# Mutating an antibody Fv against a cellobiose-specific IIB component

The target is the cellobiose-specific IIB component of a PTS system from Clostridiaceae.

Target sequence: MVNILLVCNAGMSTSILVEKMKKAAAEKGIEAKIWALSSVEAKKTKEEVDVVLVAPQLKFAAKDIQNSFKDKPLGVIDMRIYGTIDGVGALEQAVNLIK

Starting Fv, with heavy (HC) and light (LC) chains each numbered sequentially: VH: EVQLVESGGGLVQPGGSLRLSCAASGFTLSNYYMNWVRQAPGKGLEWVGEIQYKDLNSTTHYAESVKGRFTISRDDSKNSLYLQMNSLKTEDTAVYYCARLDEYYAERDFEYDTDAPWGQGTTVTVSS VL: DIVMTQTPLSLSVTPGQPASISCKSSQSLSGGAGNLLLNWVLQKPGQSPQRLIYEASNRDSGVPDRFSGSGSGTDFTLKISRVEAEDVGVYYCMQFLKTTTFGQGTKLEIK

The predicted pose of the binder on its target:
């Protein structure tokens, strides 16, 4: 089970990306929990997190968000992946950050 | 200071091979998309190919005009990018630039960086 | 492939006058998430290209505020409010949503 948190401002595109990532995980046989929180919610969460993906709109806050997830892999979602709502690419980015 | 320096250009006959190098300093090359762009004499800029950053599995893509003949690689230990050019044609004659074309990606330590450096270029001439 | 079409291909401007360059893409560059994957690049005579504008409207460091980018979807514009002699060169738009492609370039000259 891989716990993948997306940190983003809420919106339709973010919800679609999460759903596409879940589909990609199922197709690849990867057991994953994938969800999204705002930066404020992410800093308060008690959920277990294995990797954090930050939406490009929050790239300036990524270092601050990292402080709330010390010792966890964290990356900013690639602008091309985010811009095309590429669930496969986003999942691959998350898995590669863990490695 | 962020810098890219190309080398390895020269004169080569059609059908020949040449390897270009691009040395990066001031940033970790494997954290970014890296590109080769060329410019034929008197012509505009033409994208040649890319290598994606390490967290995207260093995937490469190529312009159709060079696919199958050119190979982009990266040596992380030398912080260097390469372009292997095989089966060269006269229409491959150009100045070749290595470049960061977009504003980035950051990886694990999050040093956000909006620089988009280009090298000075290296000239490849394919002529019989 | 996404085709980038610039107009005009050549522009001759009296110093102090405005200039405007149009760039059209064959597909929307606004990505599903709203980010704009379009940059403007300038190549001055005898120099390597340099980026001027990223994400359609953001000036790179050191770029004068007389340069402005705008647009969305398939239609993008670079404007120079008052052209100066140092602005001479070839201006390219480029997209990076699907691989990378450049426009043909617009050569700016001083009258």
């Amino acid at each position: 089970m891989v716990n993948i948190l997306l940190v983003c401002n809420a919106g339709m595109s973010t919800s679609i990306l999460v759903e596409k990532m879940k589909k990609a995980a199922a197709e690849k046989g990867i057991e994953a929990k994938i969800w999204a929180l705002s930066s404020v919610e992410a800093k308060k969460t008690k959920e277990e997190v294995d990797v954090v993906l930050v939406a490009p709109q929050l790239k300036f806050a990524a270092k601050d968000i990292q402080n709330s997830f010390k010792d966890k892999p964290l990356g900013v979602i690639d602008m091309r992946i985010y811009g095309t709502i590429d669930g496969v690419g986003a999942l691959e980015q998350a898995v590669n950050l863990i490695k | 200071e962020v810098q890219l320096v190309e080398s390895g250009g020269g004169l080569v006959q059609p059908g020949g091979s040449l390897r270009l190098s691009c040395a990066a300093s001031g940033f970790t090359l494997s954290n970014y998309y890296m590109n080769w762009v060329r410019q034929a004499p008197g012509k505009g800029l033409e994208w040649v190919g890319e290598i994606q950053y390490k967290d995207l599995n260093s995937t490469t893509h190529y312009a159709e005009s060079v696919k199958g003949r050119f190979t982009i690689s990266r040596d992380d230990s030398k912080n260097s990018l390469y372009l292997q050019m095989n089966s060269l044609k006269t229409e491959d004659t150009a100045v070749y630039y290595c470049a960061r074309l977009d504003e980035y990606y950051a990886e694990r330590d999050f040093e956000y960086d909006t620089d988009a450096p280009w090298g000075q270029g290296t000239t490849v001439t394919v002529s019989s | 492939d996404i085709v980038m079409t610039q107009t005009p291909l050549s522009l001759s401007v009296t110093p102090g006058q405005p200039a405007s360059i149009s760039c059209k893409s064959s597909q929307s560059l606004s990505g599903g998430a709203g980010n704009l994957l379009l940059n403007w690049v300038l190549q001055k005579p005898g120099q390597s290209p340099q980026r001027l504008i990223y994400e359609a409207s953001n000036r790179d460091s050191g770029v004068p505020d007389r340069f402005s980018g705008s647009g969305s979807g398939t239609d993008f514009t670079l404007k120079i409010s008052r052209v100066e002699a140092e602005d001479v060169g070839v201006y390219y738009c480029m997209q990076f949503l699907k691989t990378t492609t450049f426009g043909q370039g617009t050569k700016l000259e001083i009258k």

All structures and binding outcomes here are computer predictions, not measurements.

## Design 1: HC Gln102 and LC Phe37

Mutating HC aspartate 102 to glutamine and LC leucine 37 to phenylalanine makes predicted binding stronger. In CDR-L1, the leucine rests only against target Met79, whereas the ring also covers Arg80 and Gly83. The glutamine, in CDR-H3, just grazes target Arg80. Broader packing plausibly helps, although the two effects cannot be separated. This design becomes the running best.

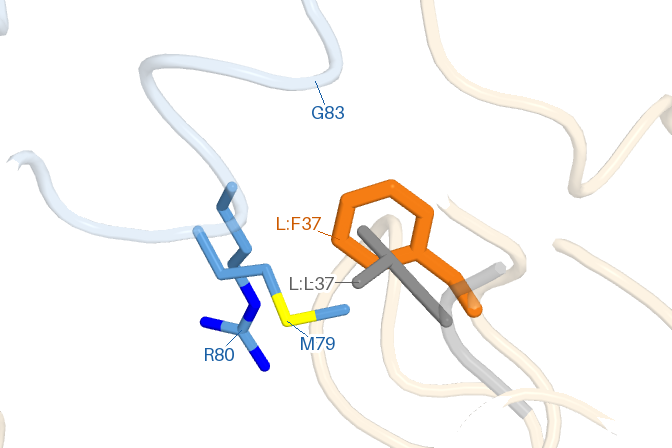
LC leucine 37 (gray) to phenylalanine (orange), with target Met79, Arg80 and Gly83 (blue). In every panel, a dashed line is a polar contact in that particular model; only those that persist from model to model count as bonds in the text.

## Design 2: LC Ala32

With LC glycine 32 to alanine, the modelled interaction gets stronger. This CDR-L1 residue keeps its backbone hydrogen bonds to target Ser13 and Gly83 and now also packs against Gly83 and Ile85. The methyl group probably fills a small space without disturbing the loop. The mutation is carried forward.

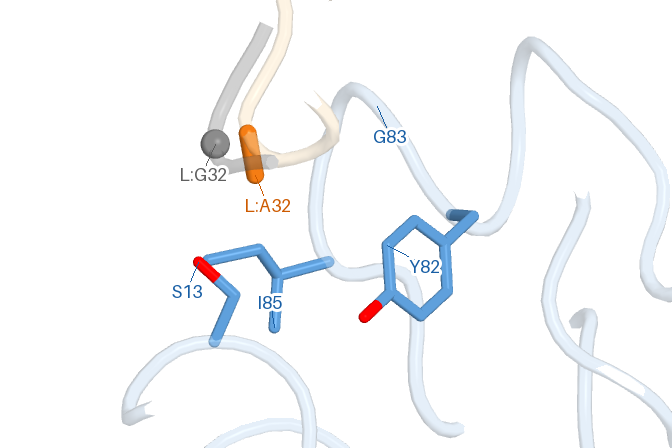
LC glycine 32 to alanine, with target Ser13, Tyr82, Gly83 and Ile85.

## Design 3: LC Gln31 and LC Leu34

Changing LC glycine 31 to glutamine and LC glycine 34 to leucine weakens predicted binding. Both CDR-L1 side chains find target surface, the glutamine at Gly83 and the leucine at Gln57 and Tyr82. However, LC Ala32 loses its backbone hydrogen bonds and its contact with target Ile85, a cost the new packing apparently cannot repay. The running best stands.

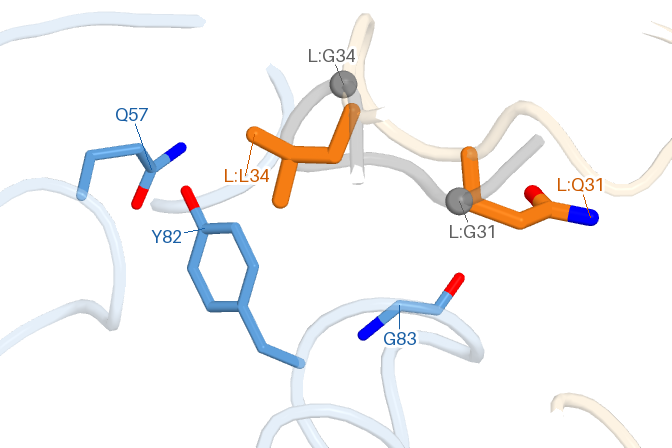
LC glycine 31 to glutamine and glycine 34 to leucine, with target Gln57, Tyr82 and Gly83.

## Design 4: LC Tyr33 and LC Pro97

LC alanine 33 to tyrosine, paired with LC leucine 97 to proline, leaves predicted binding about the same. The CDR-L1 tyrosine adds target Pro56 and Gly83 to the alanine's partners, Gln57 and Tyr82. In CDR-L3, the proline largely gives up packing against target Thr84, and LC Thr99 loses its backbone bond to target Arg80. Gains and losses may cancel, and neither mutation is kept.

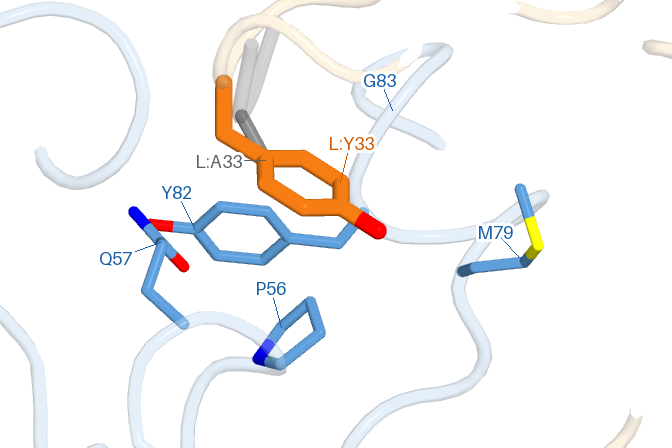
LC alanine 33 to tyrosine, with target Pro56, Gln57, Tyr82 and Gly83.

## Design 5: HC Val108 and LC Met37

After HC arginine 108 to valine and LC phenylalanine 37 to methionine, the modelled interaction gets weaker. The CDR-H3 arginine hydrogen-bonds to the backbone of target Asn96 and Leu97, but the short valine makes no lasting contact. The methionine retains target Met79 and Arg80 and loses Gly83. Either loss could matter, and both mutations are dropped.

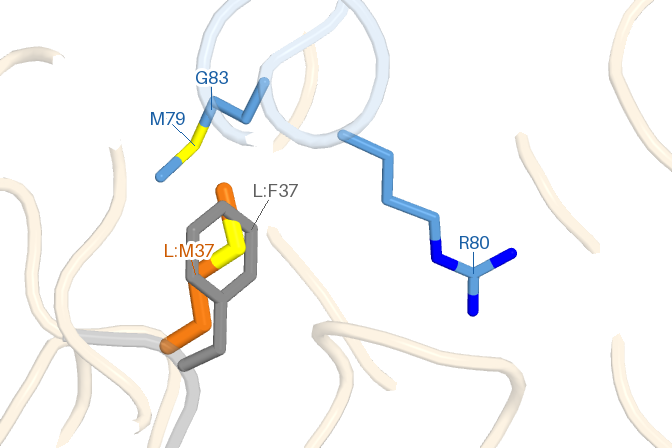
LC phenylalanine 37 to methionine, with target Met79, Arg80 and Gly83.

## Design 6: LC Trp96

LC phenylalanine 96 to tryptophan makes little difference to predicted binding. Either CDR-L3 residue lies against target Met79 and bonds to Arg80 through its own backbone. The larger ring adds packing against Arg80 without evident benefit, so phenylalanine stays.

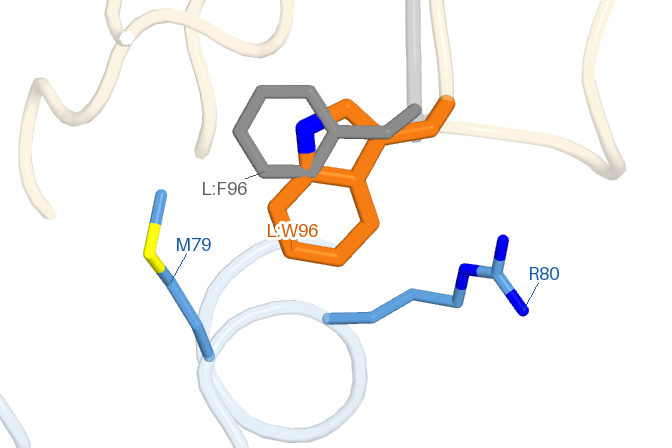
LC phenylalanine 96 to tryptophan, with target Met79 and Arg80.

## Design 7: HC Tyr57 and LC Tyr37

With HC asparagine 57 to tyrosine and LC phenylalanine 37 to tyrosine, predicted binding is much weaker. In CDR-H2, a hydrogen bond to target Asn96 gives way to packing against Glu92 and Asn96. LC Tyr37 bonds to the backbone of target Met79 and Gly83 but no longer covers Arg80, while LC Ala32 and Ala33 lose some packing. Accommodating the hydroxyl may unsettle CDR-L1, though the HC mutation could equally be responsible. Neither is kept.

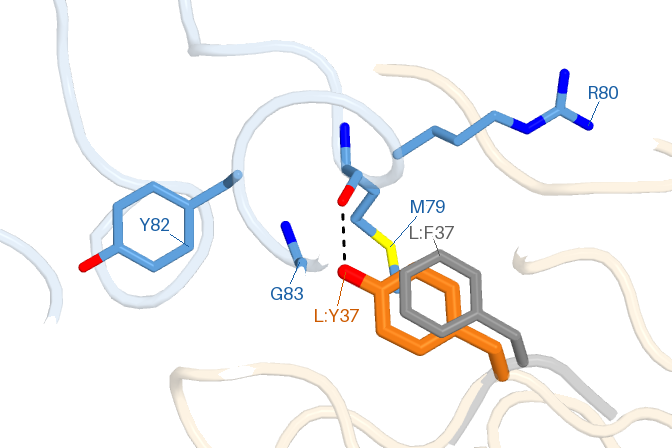
LC phenylalanine 37 to tyrosine, with target Met79, Arg80, Tyr82 and Gly83.

## Design 8: HC Asn50 and HC His56

Combining HC glutamate 50 to asparagine with HC leucine 56 to histidine makes the modelled interaction far weaker. In the running best, these CDR-H2 residues supply a salt bridge to target Arg80 and packing against Asp78, Ile81 and Gln93, respectively. The mutant cannot be placed reliably on the target, so its contacts are unknown. Losing the charge pair is one plausible cause, and the design is set aside.

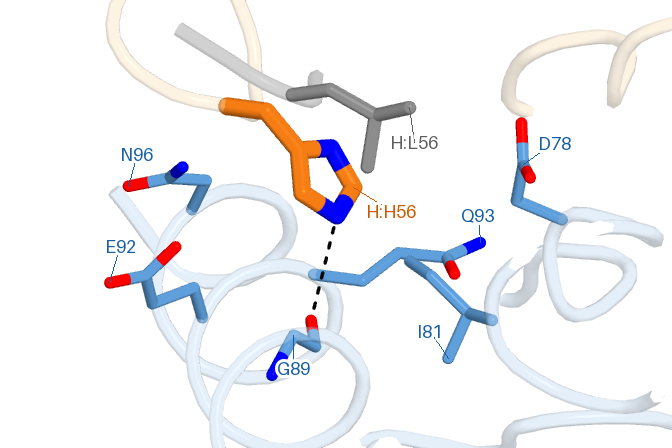
HC leucine 56 to histidine, with target residues including Asp78, Ile81 and Gln93.

## Design 9: LC Glu99

LC threonine 99 to glutamate gives weaker predicted binding. The threonine's backbone bond to target Arg80 passes to its CDR-L3 neighbour, LC Lys98. Despite the nearby arginine, the glutamate forms no salt bridge or other stable contact. The contacts do not clearly explain the decline, and the running best is unchanged.

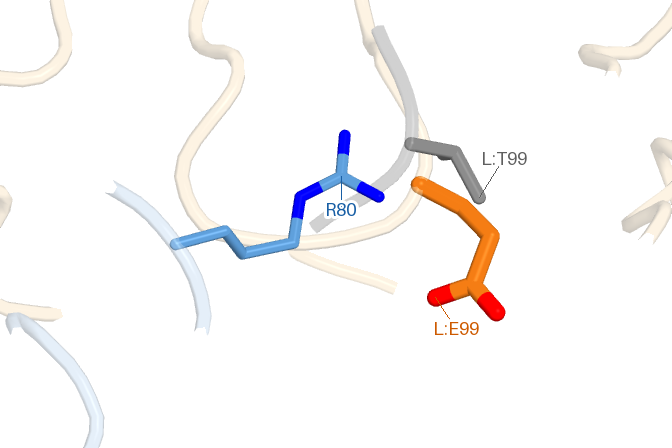
LC threonine 99 to glutamate, with target Arg80.

## Design 10: HC Gln55 and LC Leu99

When HC aspartate 55 to glutamine joins LC threonine 99 to leucine, the modelled interaction gets stronger. The longer, neutral CDR-H2 residue keeps the backbone bond to target Asn96, adds a hydrogen bond to Gln93 and packs against Gln93 and Leu97. HC Asn57 loses its own bond to target Asn96. LC Leu99 has no persistent partner, and LC Lys98 again takes over the bond to target Arg80. The contacts suggest a role for the glutamine, but it is not tested alone. Both mutations enter the running best.

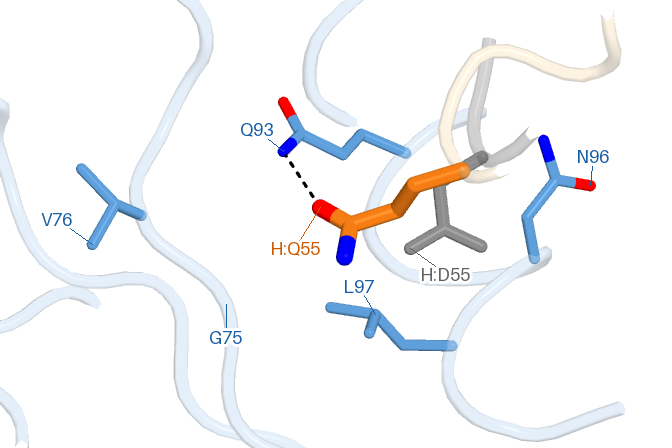
HC aspartate 55 to glutamine, with target residues including Gln93, Asn96 and Leu97.

## Design 11: HC Ile53 and HC Ile110

HC tyrosine 53 to isoleucine and HC phenylalanine 110 to isoleucine together make predicted binding far weaker. The CDR-H2 position trades its hydrogen bond and packing at target Asp78 for contact with Val76. The CDR-H3 position loses target Ala62, Lys63, Gln66 and Leu74 altogether. The Fv shifts, bringing CDR-H1 against target Lys59 and Phe60 and breaking the hydrogen bonds of HC Gln55. One or both rings probably help fix its orientation, and both are retained.

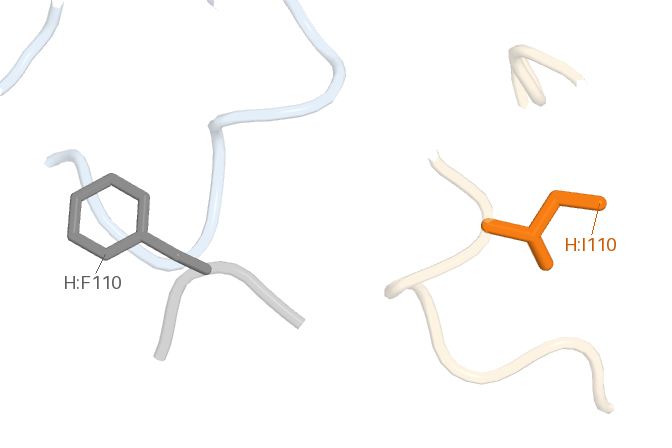
HC phenylalanine 110 to isoleucine, with the previous binder overlaid on the new pose and no target residue near enough to draw.

## Design 12: HC Phe56 and LC Ser100

Following HC leucine 56 to phenylalanine and LC threonine 100 to serine, the modelled interaction gets much weaker. The ring keeps target Asp78 but exchanges Gln93 for Ile81, and HC Gln55 loses its bond to that glutamine. The CDR-L3 serine, like the threonine, only brushes target Arg80, yet LC Lys98 loses its bond there. Crowding in CDR-H2 is one possible cause. The pair is discarded.

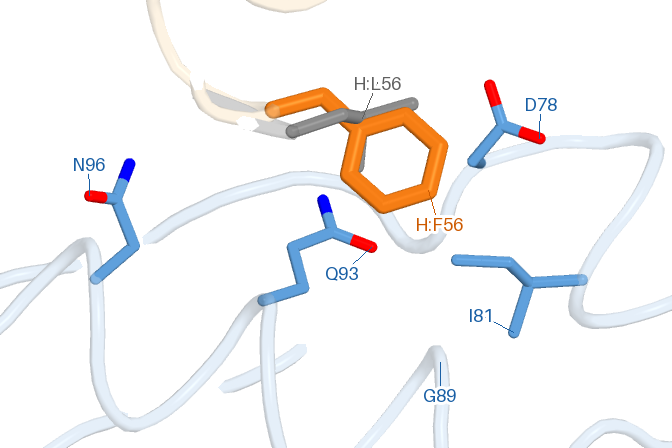
HC leucine 56 to phenylalanine, with target residues including Asp78, Ile81 and Gln93.

## Design 13: HC Phe33 and LC Gly37

Mutating HC tyrosine 33 to phenylalanine and LC phenylalanine 37 to glycine greatly weakens predicted binding. The first removes the CDR-H1 hydroxyl that bonds to target Asp78, and the second removes the ring covering Met79, Arg80 and Gly83. No trustworthy arrangement of the complex emerges, and the two losses cannot be weighed separately. The running best stands.

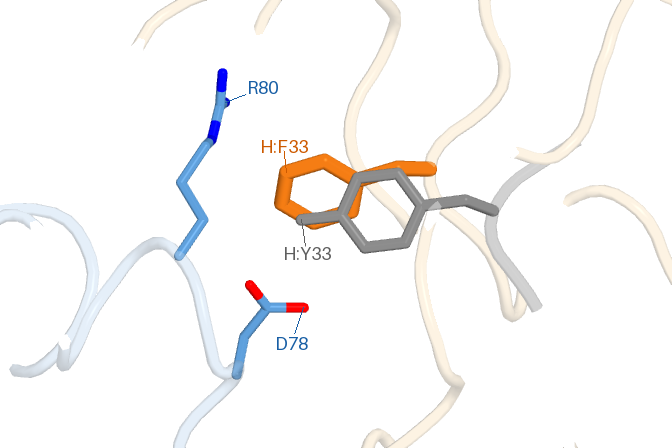
HC tyrosine 33 to phenylalanine, with target Asp78 and Arg80.

## Design 14: LC Gln31

With LC glycine 31 to glutamine alone, predicted binding is far weaker. The glutamine packs against target Gly83, which the glycine only skims, but LC Ala32 loses its backbone bond to that residue and its packing against target Gly83 and Ile85. Together with design 3, this suggests that the loop needs glycine's small size or flexibility to sit closely. Glycine stays.

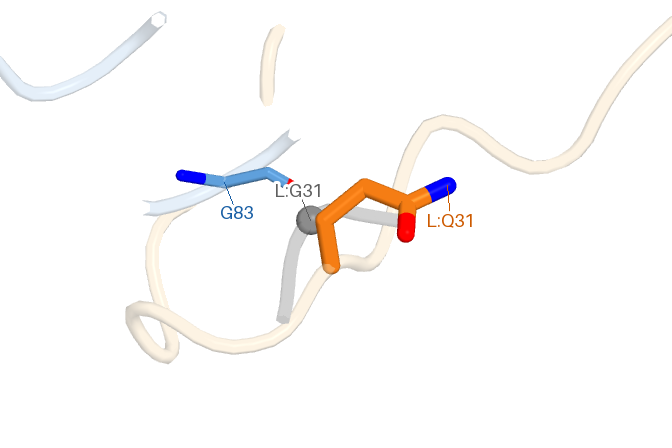
LC glycine 31 to glutamine, with target Gly83.

## Design 15: HC Arg52 and LC Leu34

HC glutamine 52 to arginine, with LC glycine 34 to leucine, leaves the modelled interaction essentially unchanged. The CDR-H2 glutamine scarcely meets target Arg80, and its replacement puts a like charge nearby. The leucine gains target Pro56, Gln57 and Tyr82, perhaps offsetting that repulsion. LC Ala32 loses target Ser13 and Ile85 but keeps its bond to Gly83, which may be the more important attachment. Neither mutation is adopted.

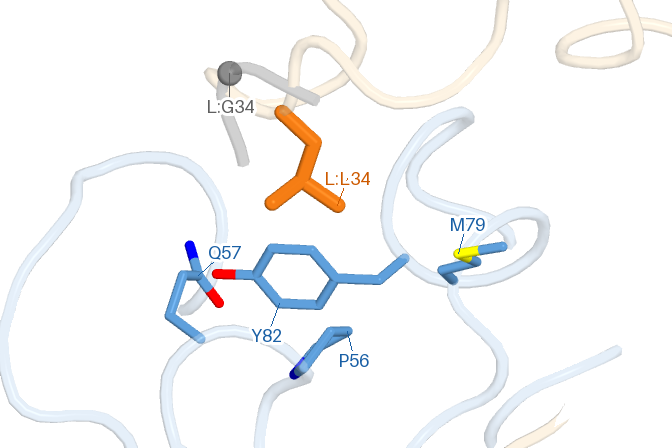
LC glycine 34 to leucine, with target Pro56, Gln57, Met79 and Tyr82.

## Design 16: LC His97 and LC Arg98

Changing LC leucine 97 to histidine and LC lysine 98 to arginine makes predicted binding much weaker. The histidine still meets target Thr84, while the backbone bond to target Arg80 moves from LC position 98 to LC Leu99. Such modest rearrangements in CDR-L3 do not explain so large a decline. Both mutations are dropped.

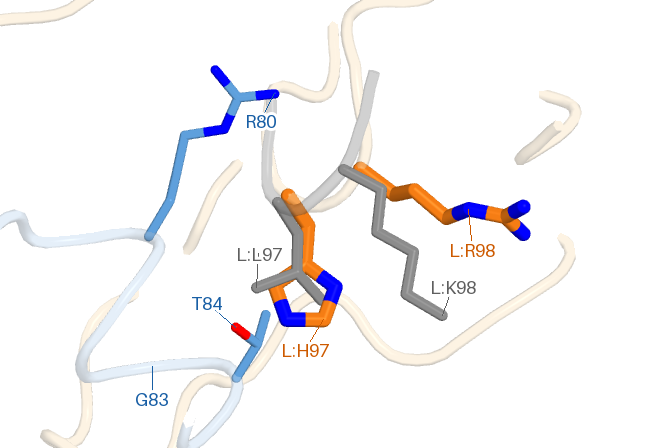
LC leucine 97 to histidine and lysine 98 to arginine, with target Arg80, Gly83 and Thr84.

## Design 17: HC Asn55 and HC Leu57

After HC glutamine 55 to asparagine and HC asparagine 57 to leucine, the modelled interaction gets weaker. HC Asn55 keeps the backbone bond to target Asn96 but, like the original aspartate, misses Gln93 and Leu97. The leucine turns a glancing contact with target Asn96 into packing. Side-chain length at HC position 55 seems to matter, although the pairing leaves this unproven. The running best is retained.

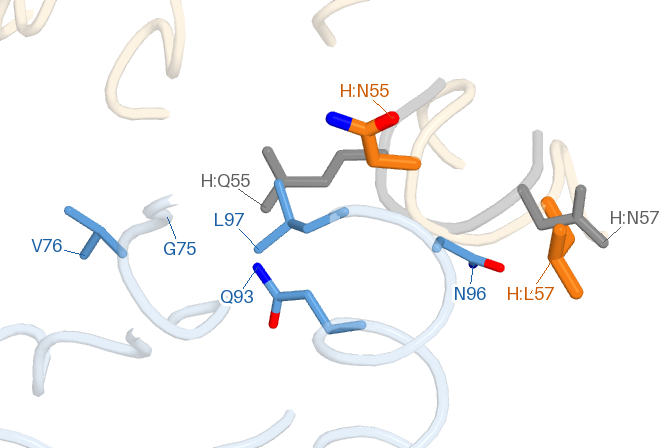
HC glutamine 55 to asparagine and asparagine 57 to leucine, with target residues including Gln93, Asn96 and Leu97.

## Design 18: LC Trp96

Applied to the current running best, LC phenylalanine 96 to tryptophan again leaves predicted binding about level. Both residues pack against target Met79 and make the backbone bond to Arg80, so the extra ring area appears to add nothing. Phenylalanine stays.

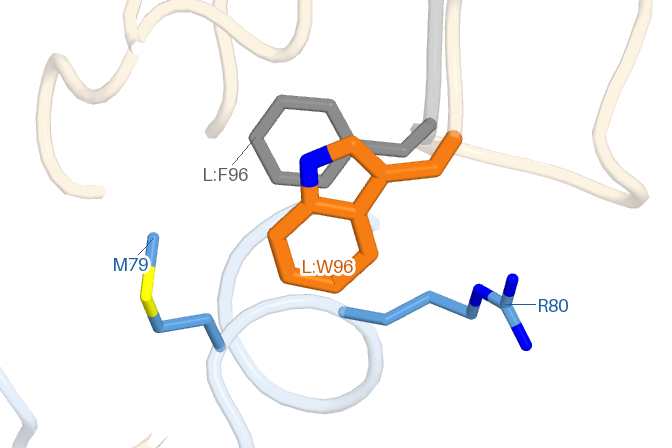
LC phenylalanine 96 to tryptophan, with target Met79 and Arg80.

## The resulting Fv

Design 10 is the best overall. It carries HC aspartate 55 to glutamine, HC aspartate 102 to glutamine, LC glycine 32 to alanine, LC leucine 37 to phenylalanine and LC threonine 99 to leucine. Its predicted binding is much stronger than that of the starting Fv, and its interface is modelled with moderate confidence.

Sequence: VH: EVQLVESGGGLVQPGGSLRLSCAASGFTLSNYYMNWVRQAPGKGLEWVGEIQYKQLNSTTHYAESVKGRFTISRDDSKNSLYLQMNSLKTEDTAVYYCARLQEYYAERDFEYDTDAPWGQGTTVTVSS VL: DIVMTQTPLSLSVTPGQPASISCKSSQSLSGAAGNLFLNWVLQKPGQSPQRLIYEASNRDSGVPDRFSGSGSGTDFTLKISRVEAEDVGVYYCMQFLKLTTFGQGTKLEIK

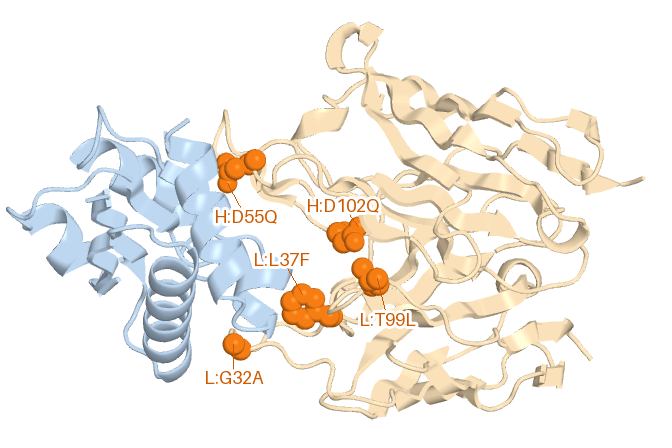
The whole complex, with the target pale blue, the Fv pale orange and side chains that differ from the start as orange spheres.

## What this target wants from a binder

The predictions favor a binder that surrounds the target segment from Asp78 to Ile85. HC Tyr33 and Tyr53 offer hydrogen-bonding rings to target Asp78, and HC Glu50 offers a negative charge to target Arg80. Phenylalanine suits LC position 37, over target Met79, Arg80 and Gly83, while either phenylalanine or tryptophan serves at LC position 96. Beside target Gly83, small residues are favored: LC Gly31 and Ala32 allow a close backbone-to-backbone bond.

Around this core, the predictions favor the long, neutral HC Gln55 and the aliphatic HC Leu56 near target Gln93, the aromatic HC Phe110 against target Ala62 and Leu74, and the aliphatic LC Leu97 on target Thr84. Most of these preferences rest on paired mutations and remain tentative.

The predictions disfavor glutamine at LC position 31, glutamate at LC position 99, and combinations that remove the central rings or the salt bridge. Added bulk is not expected to help when it costs a neighbour its close backbone fit.